# A helical minibinder against the mitochondrial 10 kDa heat shock protein

The starting design is a 79-residue, three-helix minibinder that sits across the N-terminal loop and neighboring strands of its target, the mitochondrial 10 kDa heat shock protein from Clupeocephala. All structures and effects described here come from computational prediction, not measurement.

Target sequence: MALAFRKFLPLLDRVLVERLTAETVTKGGIMLPEKSQGKVLQATVVAVGPGSKGNLQPISVKVGEKVLLPEYGGTKVILDDKDYFLFRDGDILGKYME

Starting design: SNENEEMGEMFYEALMEKEMNEEDVILQLQVTRQELAELYAELEENAGDEEIIAEIIEEIEEFKVEEEVILEYFEYLQQ

The binder's F11, K18 and M20 gather around target L9, while Q28 hydrogen-bonds to that residue's backbone. On helix 2, L27 and V31 cover target F8 and V77, and on helix 3, F63 lies against target L11, L12 and R14. Beside these largely hydrophobic contacts, the binder's E35 and E59 form salt bridges with target R14, and E42 forms one with target R88.

Each candidate is made from the running best and compared with it. Residues belong to the binder unless marked as the target's.

## Along the target's N-terminal loop

Candidate 1, K18E+M20F, changes a helix 1 lysine that touches target L9 and a loop methionine that rests on target K7, F8 and L9. It ranks better and becomes the running best. E18 touches target A4 and makes a backbone hydrogen bond to target K7, while F20 keeps the methionine's partners. A rigid ring may suit this hydrophobic stretch, though neither replacement is tested alone.

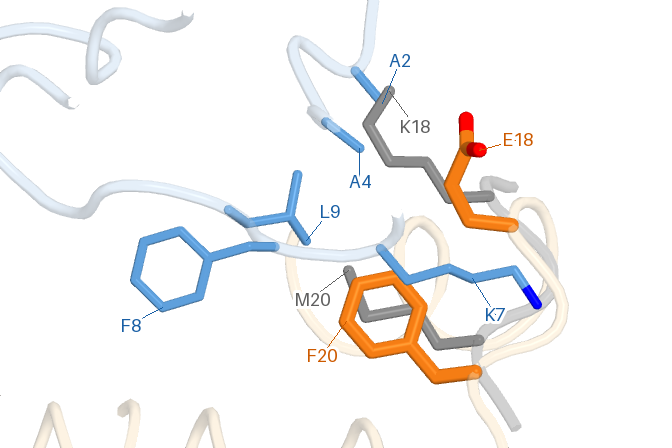
K18E+M20F near target A4, K7, F8 and L9, with old side chains gray, new ones orange and target residues blue. Only one of the repeated predictions is pictured each time, with dashes for its possible hydrogen bonds; the description keeps to bonds found in a majority of the models.

In candidate 2, D24N+F63Y, the original aspartate forms a salt bridge with target K7, and the phenylalanine contacts target L11, L12 and R14. The calculation strongly disfavors the pair. N24 loses the salt bridge, and Y63 hydrogen-bonds to target R14 but leaves target L12. Either the missing charge or a hydroxyl in a hydrophobic site could be responsible.

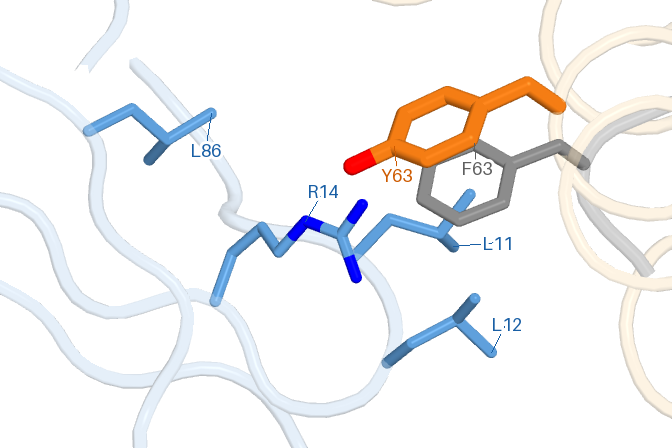
F63Y with target L11, L12, R14 and L86.

Candidate 3, L15M+E66F, replaces a leucine that grazes target L9 and a glutamate lying against target L11. It is predicted to be advantageous, and both replacements are carried forward. M15 has no steady contact, F66 spans target L11 and L12, and D24 gains a hydrogen bond to the backbone of target K7. A ring plausibly suits these leucines better than a carboxylate, although M15 may contribute.

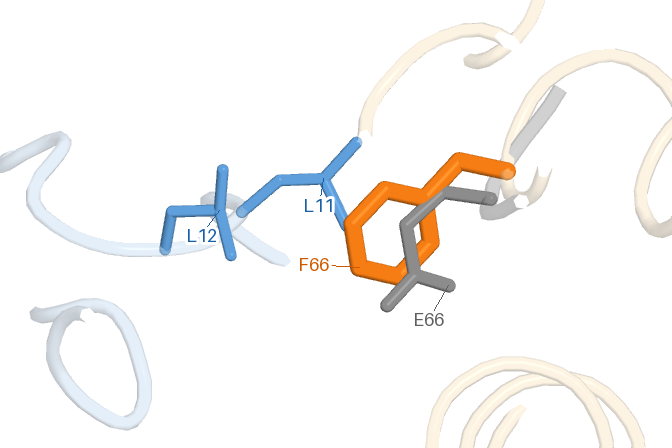
E66F beside target L11 and L12.

Candidate 4, E3K+A14V, alters a glutamate paired with target K53 and an alanine just within reach of target L9. The ranking is essentially unchanged, and the running best stands. K3 still touches target K53 without the salt bridge, and V14 settles against target L9. Lost attraction and added packing may offset each other.

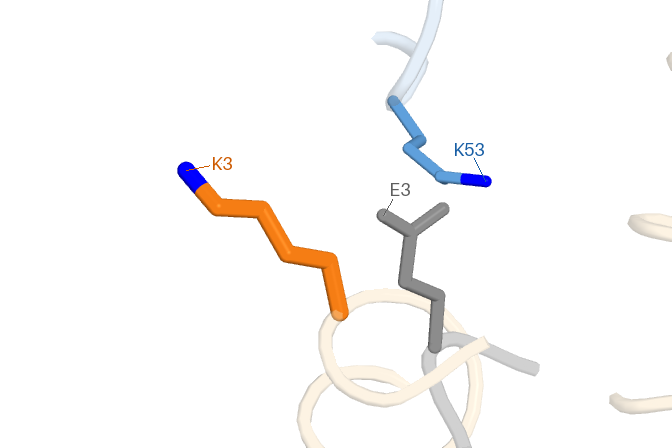
E3K next to target K53.

Candidate 5 is Q28L+F63W. Q28 touches target F8 and hydrogen-bonds to the backbone of target L9, while F63 covers target L11, L12 and R14. The candidate ranks far worse and cannot be placed reliably on the target. Leucine cannot make the side-chain hydrogen bond and tryptophan may be too large, but both explanations rest on chemistry alone.

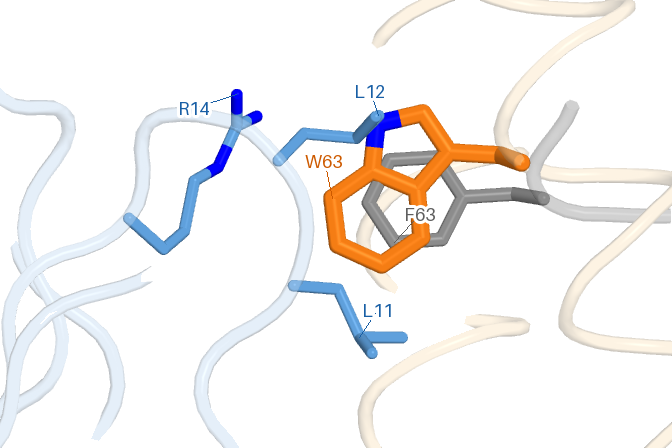
F63W with target L11, L12 and R14.

## The target's strands and adjoining hydrophobic surface

Candidate 6, E38L+E42H, removes a glutamate that skims target T75 and another that pairs with target R88. The replacements are predicted to be tolerated, with no clear gain, and are not kept. L38 remains at the margin of target T75, and H42 finds no lasting partner. The salt bridge from position 42 therefore appears dispensable.

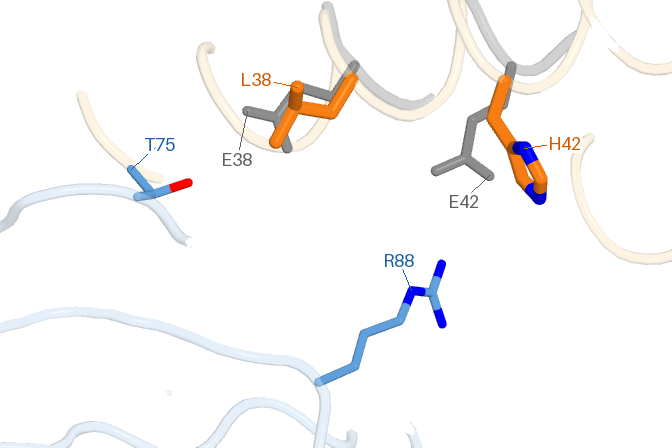
E38L+E42H near target T75 and R88.

Candidate 7, L27Y+E35R, changes the leucine nestled among target F8, V77 and L79, along with a glutamate bridged to target R14. It is predicted to be severely damaging, and no dependable binding arrangement emerges. Tyrosine may fit the leucine's site poorly, and R35 would be expected to repel target R14.

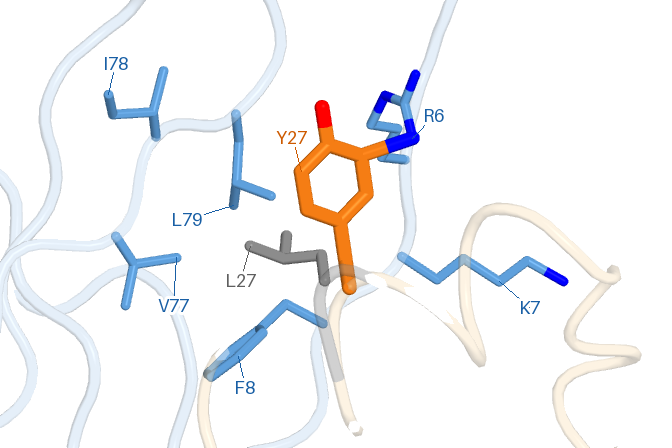
L27Y with target F8, V77, I78 and L79.

In candidate 8, E62N+F66V, the outgoing glutamate touches target L12 and the phenylalanine spans target L11 and L12. This combination ranks worse. N62 keeps its contact, but V66 reaches only target L11, and L27 loses target F8 and L79. Valine may be too short to cover the leucine pair, although N62 could share the cost.

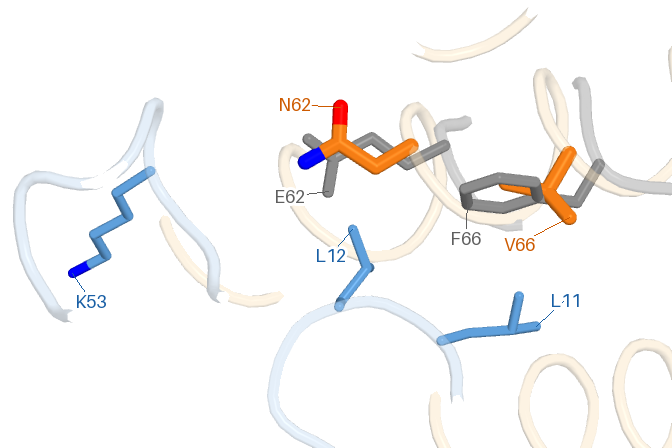
E62N+F66V beside target L11, L12 and K53.

Candidate 9, Q28N+F66L, shortens the glutamine that meets target F8 and the backbone of target L9, and replaces the ring over target L11 and L12. It is heavily disfavored by the calculation. N28 hydrogen-bonds to the backbone of target K7 and L9, while L66 touches only target L11. Reduced hydrophobic coverage, or a shift to accommodate the shorter amide, may outweigh the added bond.

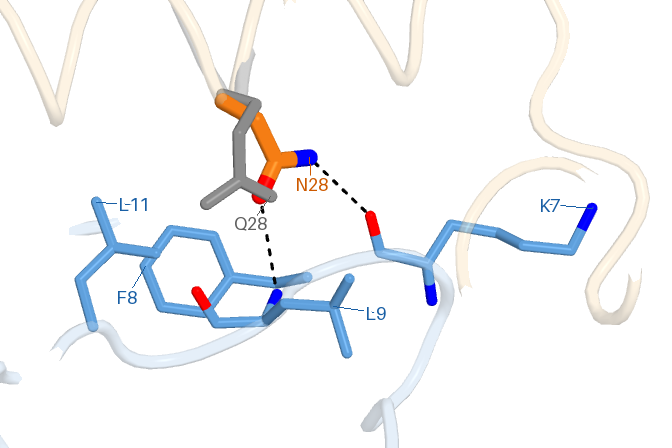
Q28N with target K7, F8, L9 and L11.

Candidate 10, E18K+L39E, replaces the glutamate that makes a backbone hydrogen bond to target K7 and a leucine at the edge of target R88. The result ranks worse. K18 returns to target L9, and E39 forms salt bridges with target R14 and R88. These attractive contacts do not explain the decline, though stripping water from another carboxylate could be costly.

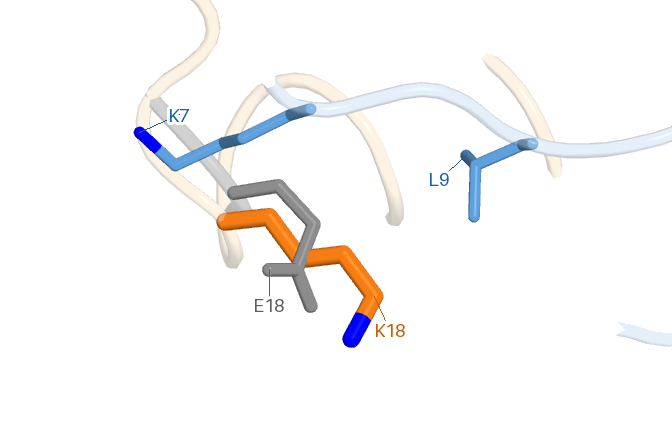
E18K near target K7 and L9.

Candidate 11, E19I+L27P, changes a loop residue that brushes target K7 and the leucine against target F8, V77 and L79. It ranks far worse, and its position on the target is uncertain. Proline lacks a backbone amide hydrogen and may distort helix 2 as well as removing the leucine's packing. The effect of I19 cannot be separated.

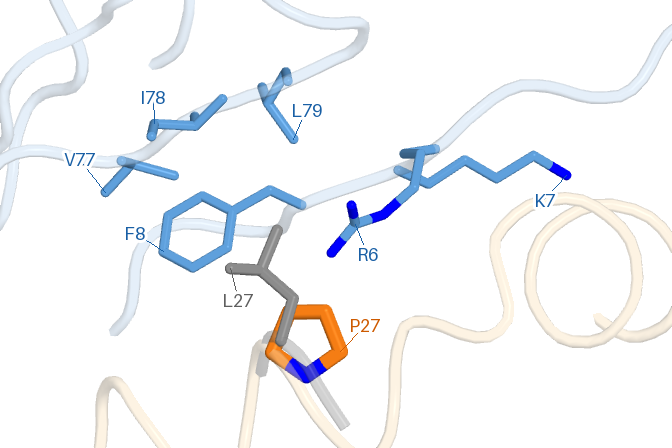
L27P laid onto the earlier design's pose, with target F8, V77 and L79.

## Target backbone groups at the rim

Candidate 12, E38K+I53A, replaces the glutamate skimming target T75 and a helix 3 isoleucine with no steady target contact. The calculation favors it, making it the running best. K38 hydrogen-bonds to target T75 and the backbone of target G74, while A53 stays out of steady contact. Lysine's reach and ability to donate hydrogen bonds probably suit this edge, though A53 might act indirectly.

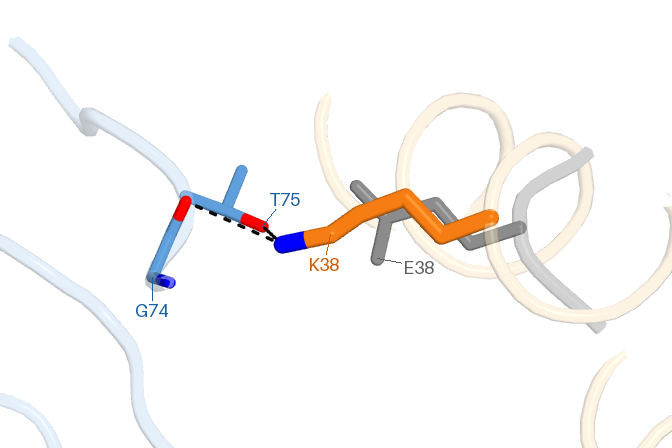
E38K beside target G74 and T75.

In candidate 13, E18K+D24S, both original residues make backbone-mediated hydrogen bonds with target K7. It ranks about level with the running best and is not adopted. Both bonds persist, and K18 also touches target L9. Preserving these bonds may matter more here than keeping the negative charges.

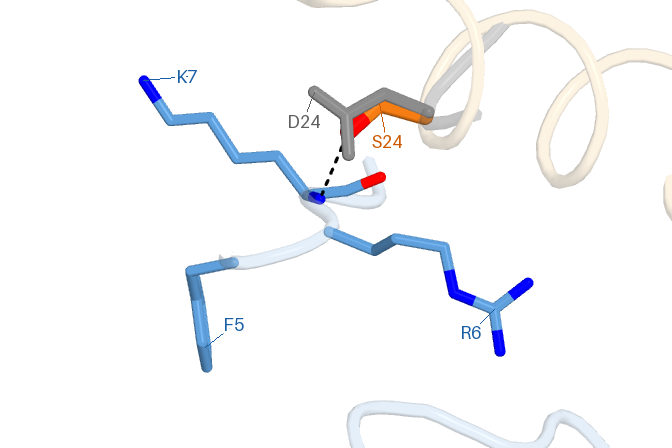
D24S with target F5, R6 and K7.

Candidate 14, M15W+K38Q, enlarges a methionine in slight contact with target L9 and replaces the lysine bonded to target G74 and T75. The pair is predicted to be highly damaging. W15 lies against target L9, but Q38 only grazes target T75. The lost hydrogen bonds may contribute, yet earlier designs manage without them, so the bulk of tryptophan is also suspect.

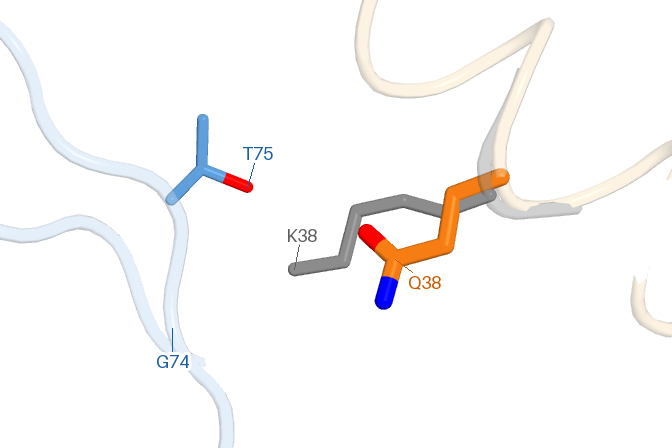
K38Q near target G74 and T75.

## Where helix 3 meets the target

Candidate 15 is L27Y+E59R. L27 contacts target F8, V77 and L79, while E59 bridges to target R14 and R88 despite lying near the like-charged target D13. The candidate ranks far worse. Y27 hydrogen-bonds to the backbone of target I78 but gives up target F8, and R59 merely brushes target S52 and Q57. Poorer packing and the missing salt bridges are both plausible causes.

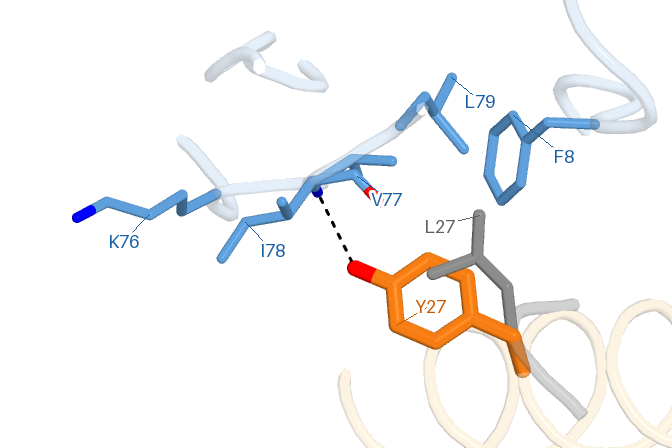
L27Y among target F8, V77, I78 and L79.

Candidate 16, F20Y+E59Y, adds a hydroxyl to the ring on target K7, F8 and L9 and replaces the same bridging glutamate. The calculation disfavors it by a wide margin. Y20 retains only target K7, and Y59 touches and hydrogen-bonds to target D13. That new bond seems insufficient to repay the lost hydrophobic contacts and charge pairing.

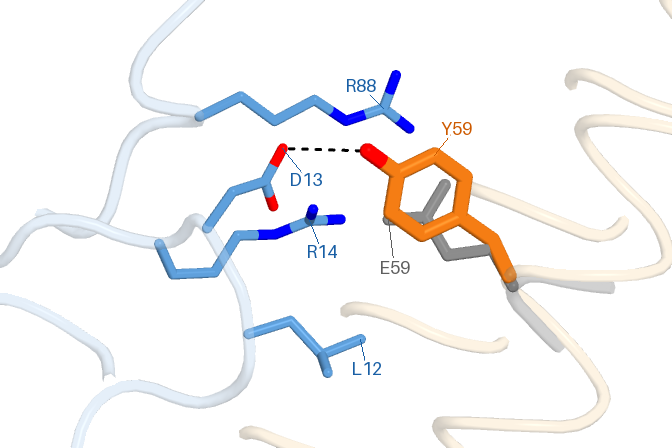
E59Y with target L12, D13, R14 and R88.

Candidate 17, E23R+E62I, changes a glutamate on the fringe of target R6 and another resting on target L12 and K53. It is predicted to be tolerated, ranking about the same, and is not kept. R23 has no stable partner, while I62 holds on to target L12 alone. Neither position appears to need its negative charge.

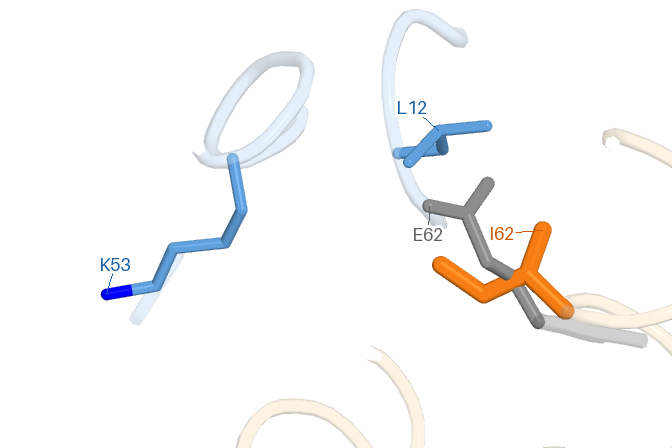
E62I beside target L12 and K53.

Candidate 18, L39F+F66L, replaces a leucine in marginal contact with target R14 and R88 and the ring over target L11 and L12. It ranks far worse. F39 stays marginal and L66 touches both leucines, but E59 loses its salt bridge to target R14 and E35 leaves target L86. Extra bulk at 39 may disturb the charged cluster, and leucine may fill position 66 less well.

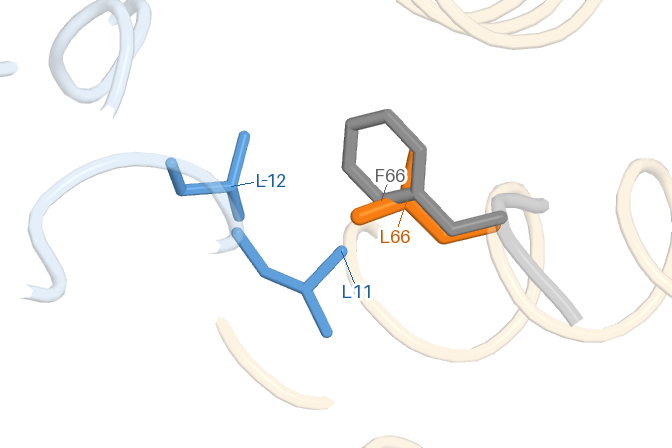
F66L with target L11 and L12.

## The interface as a whole

The overall best is candidate 12, which carries L15M+K18E+M20F+E38K+I53A+E66F. It ranks far better than the starting design, and its interface is predicted with confidence.

Final design: SNENEEMGEMFYEAMMEEEFNEEDVILQLQVTRQELAKLYAELEENAGDEEIAAEIIEEIEEFKVFEEVILEYFEYLQQ

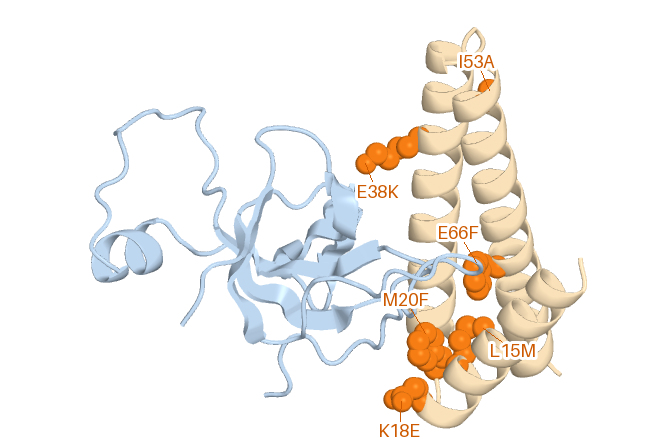
The whole final complex, with the target pale blue, the binder pale orange and side chains that differ from the start as orange spheres.

The predictions favor a binder that covers the target's hydrophobic loop with nonpolar side chains. Phenylalanine appears well suited at 20, over target F8 and L9, and at 63 and 66, over target L11 and L12. Leucine at 27 extends this surface to target V77 and L79, while F11 and V31 add packing but are never varied. Because all replacements come in pairs, preferences at single positions remain inferences.

Around this core, the favored design offers hydrogen-bond donors to the target backbone, with glutamine at 28 for target L9 and lysine at 38 for target G74. It also keeps glutamates at 35 and 59, facing the basic patch of target R14 and R88. Positions 3, 14, 23, 42 and 62 appear more permissive.

The predictions argue against tyrosine at 20, 27 or 63, tryptophan at 15 or 63, proline at 27, leucine or asparagine at 28, and smaller side chains at 66. They likewise disfavor candidates that remove the acid at 35 or 59, or add charge or bulk at 39. Above all, they favor preserving hydrophobic coverage, since candidates that lose some of it often rank worse even with a new hydrogen bond.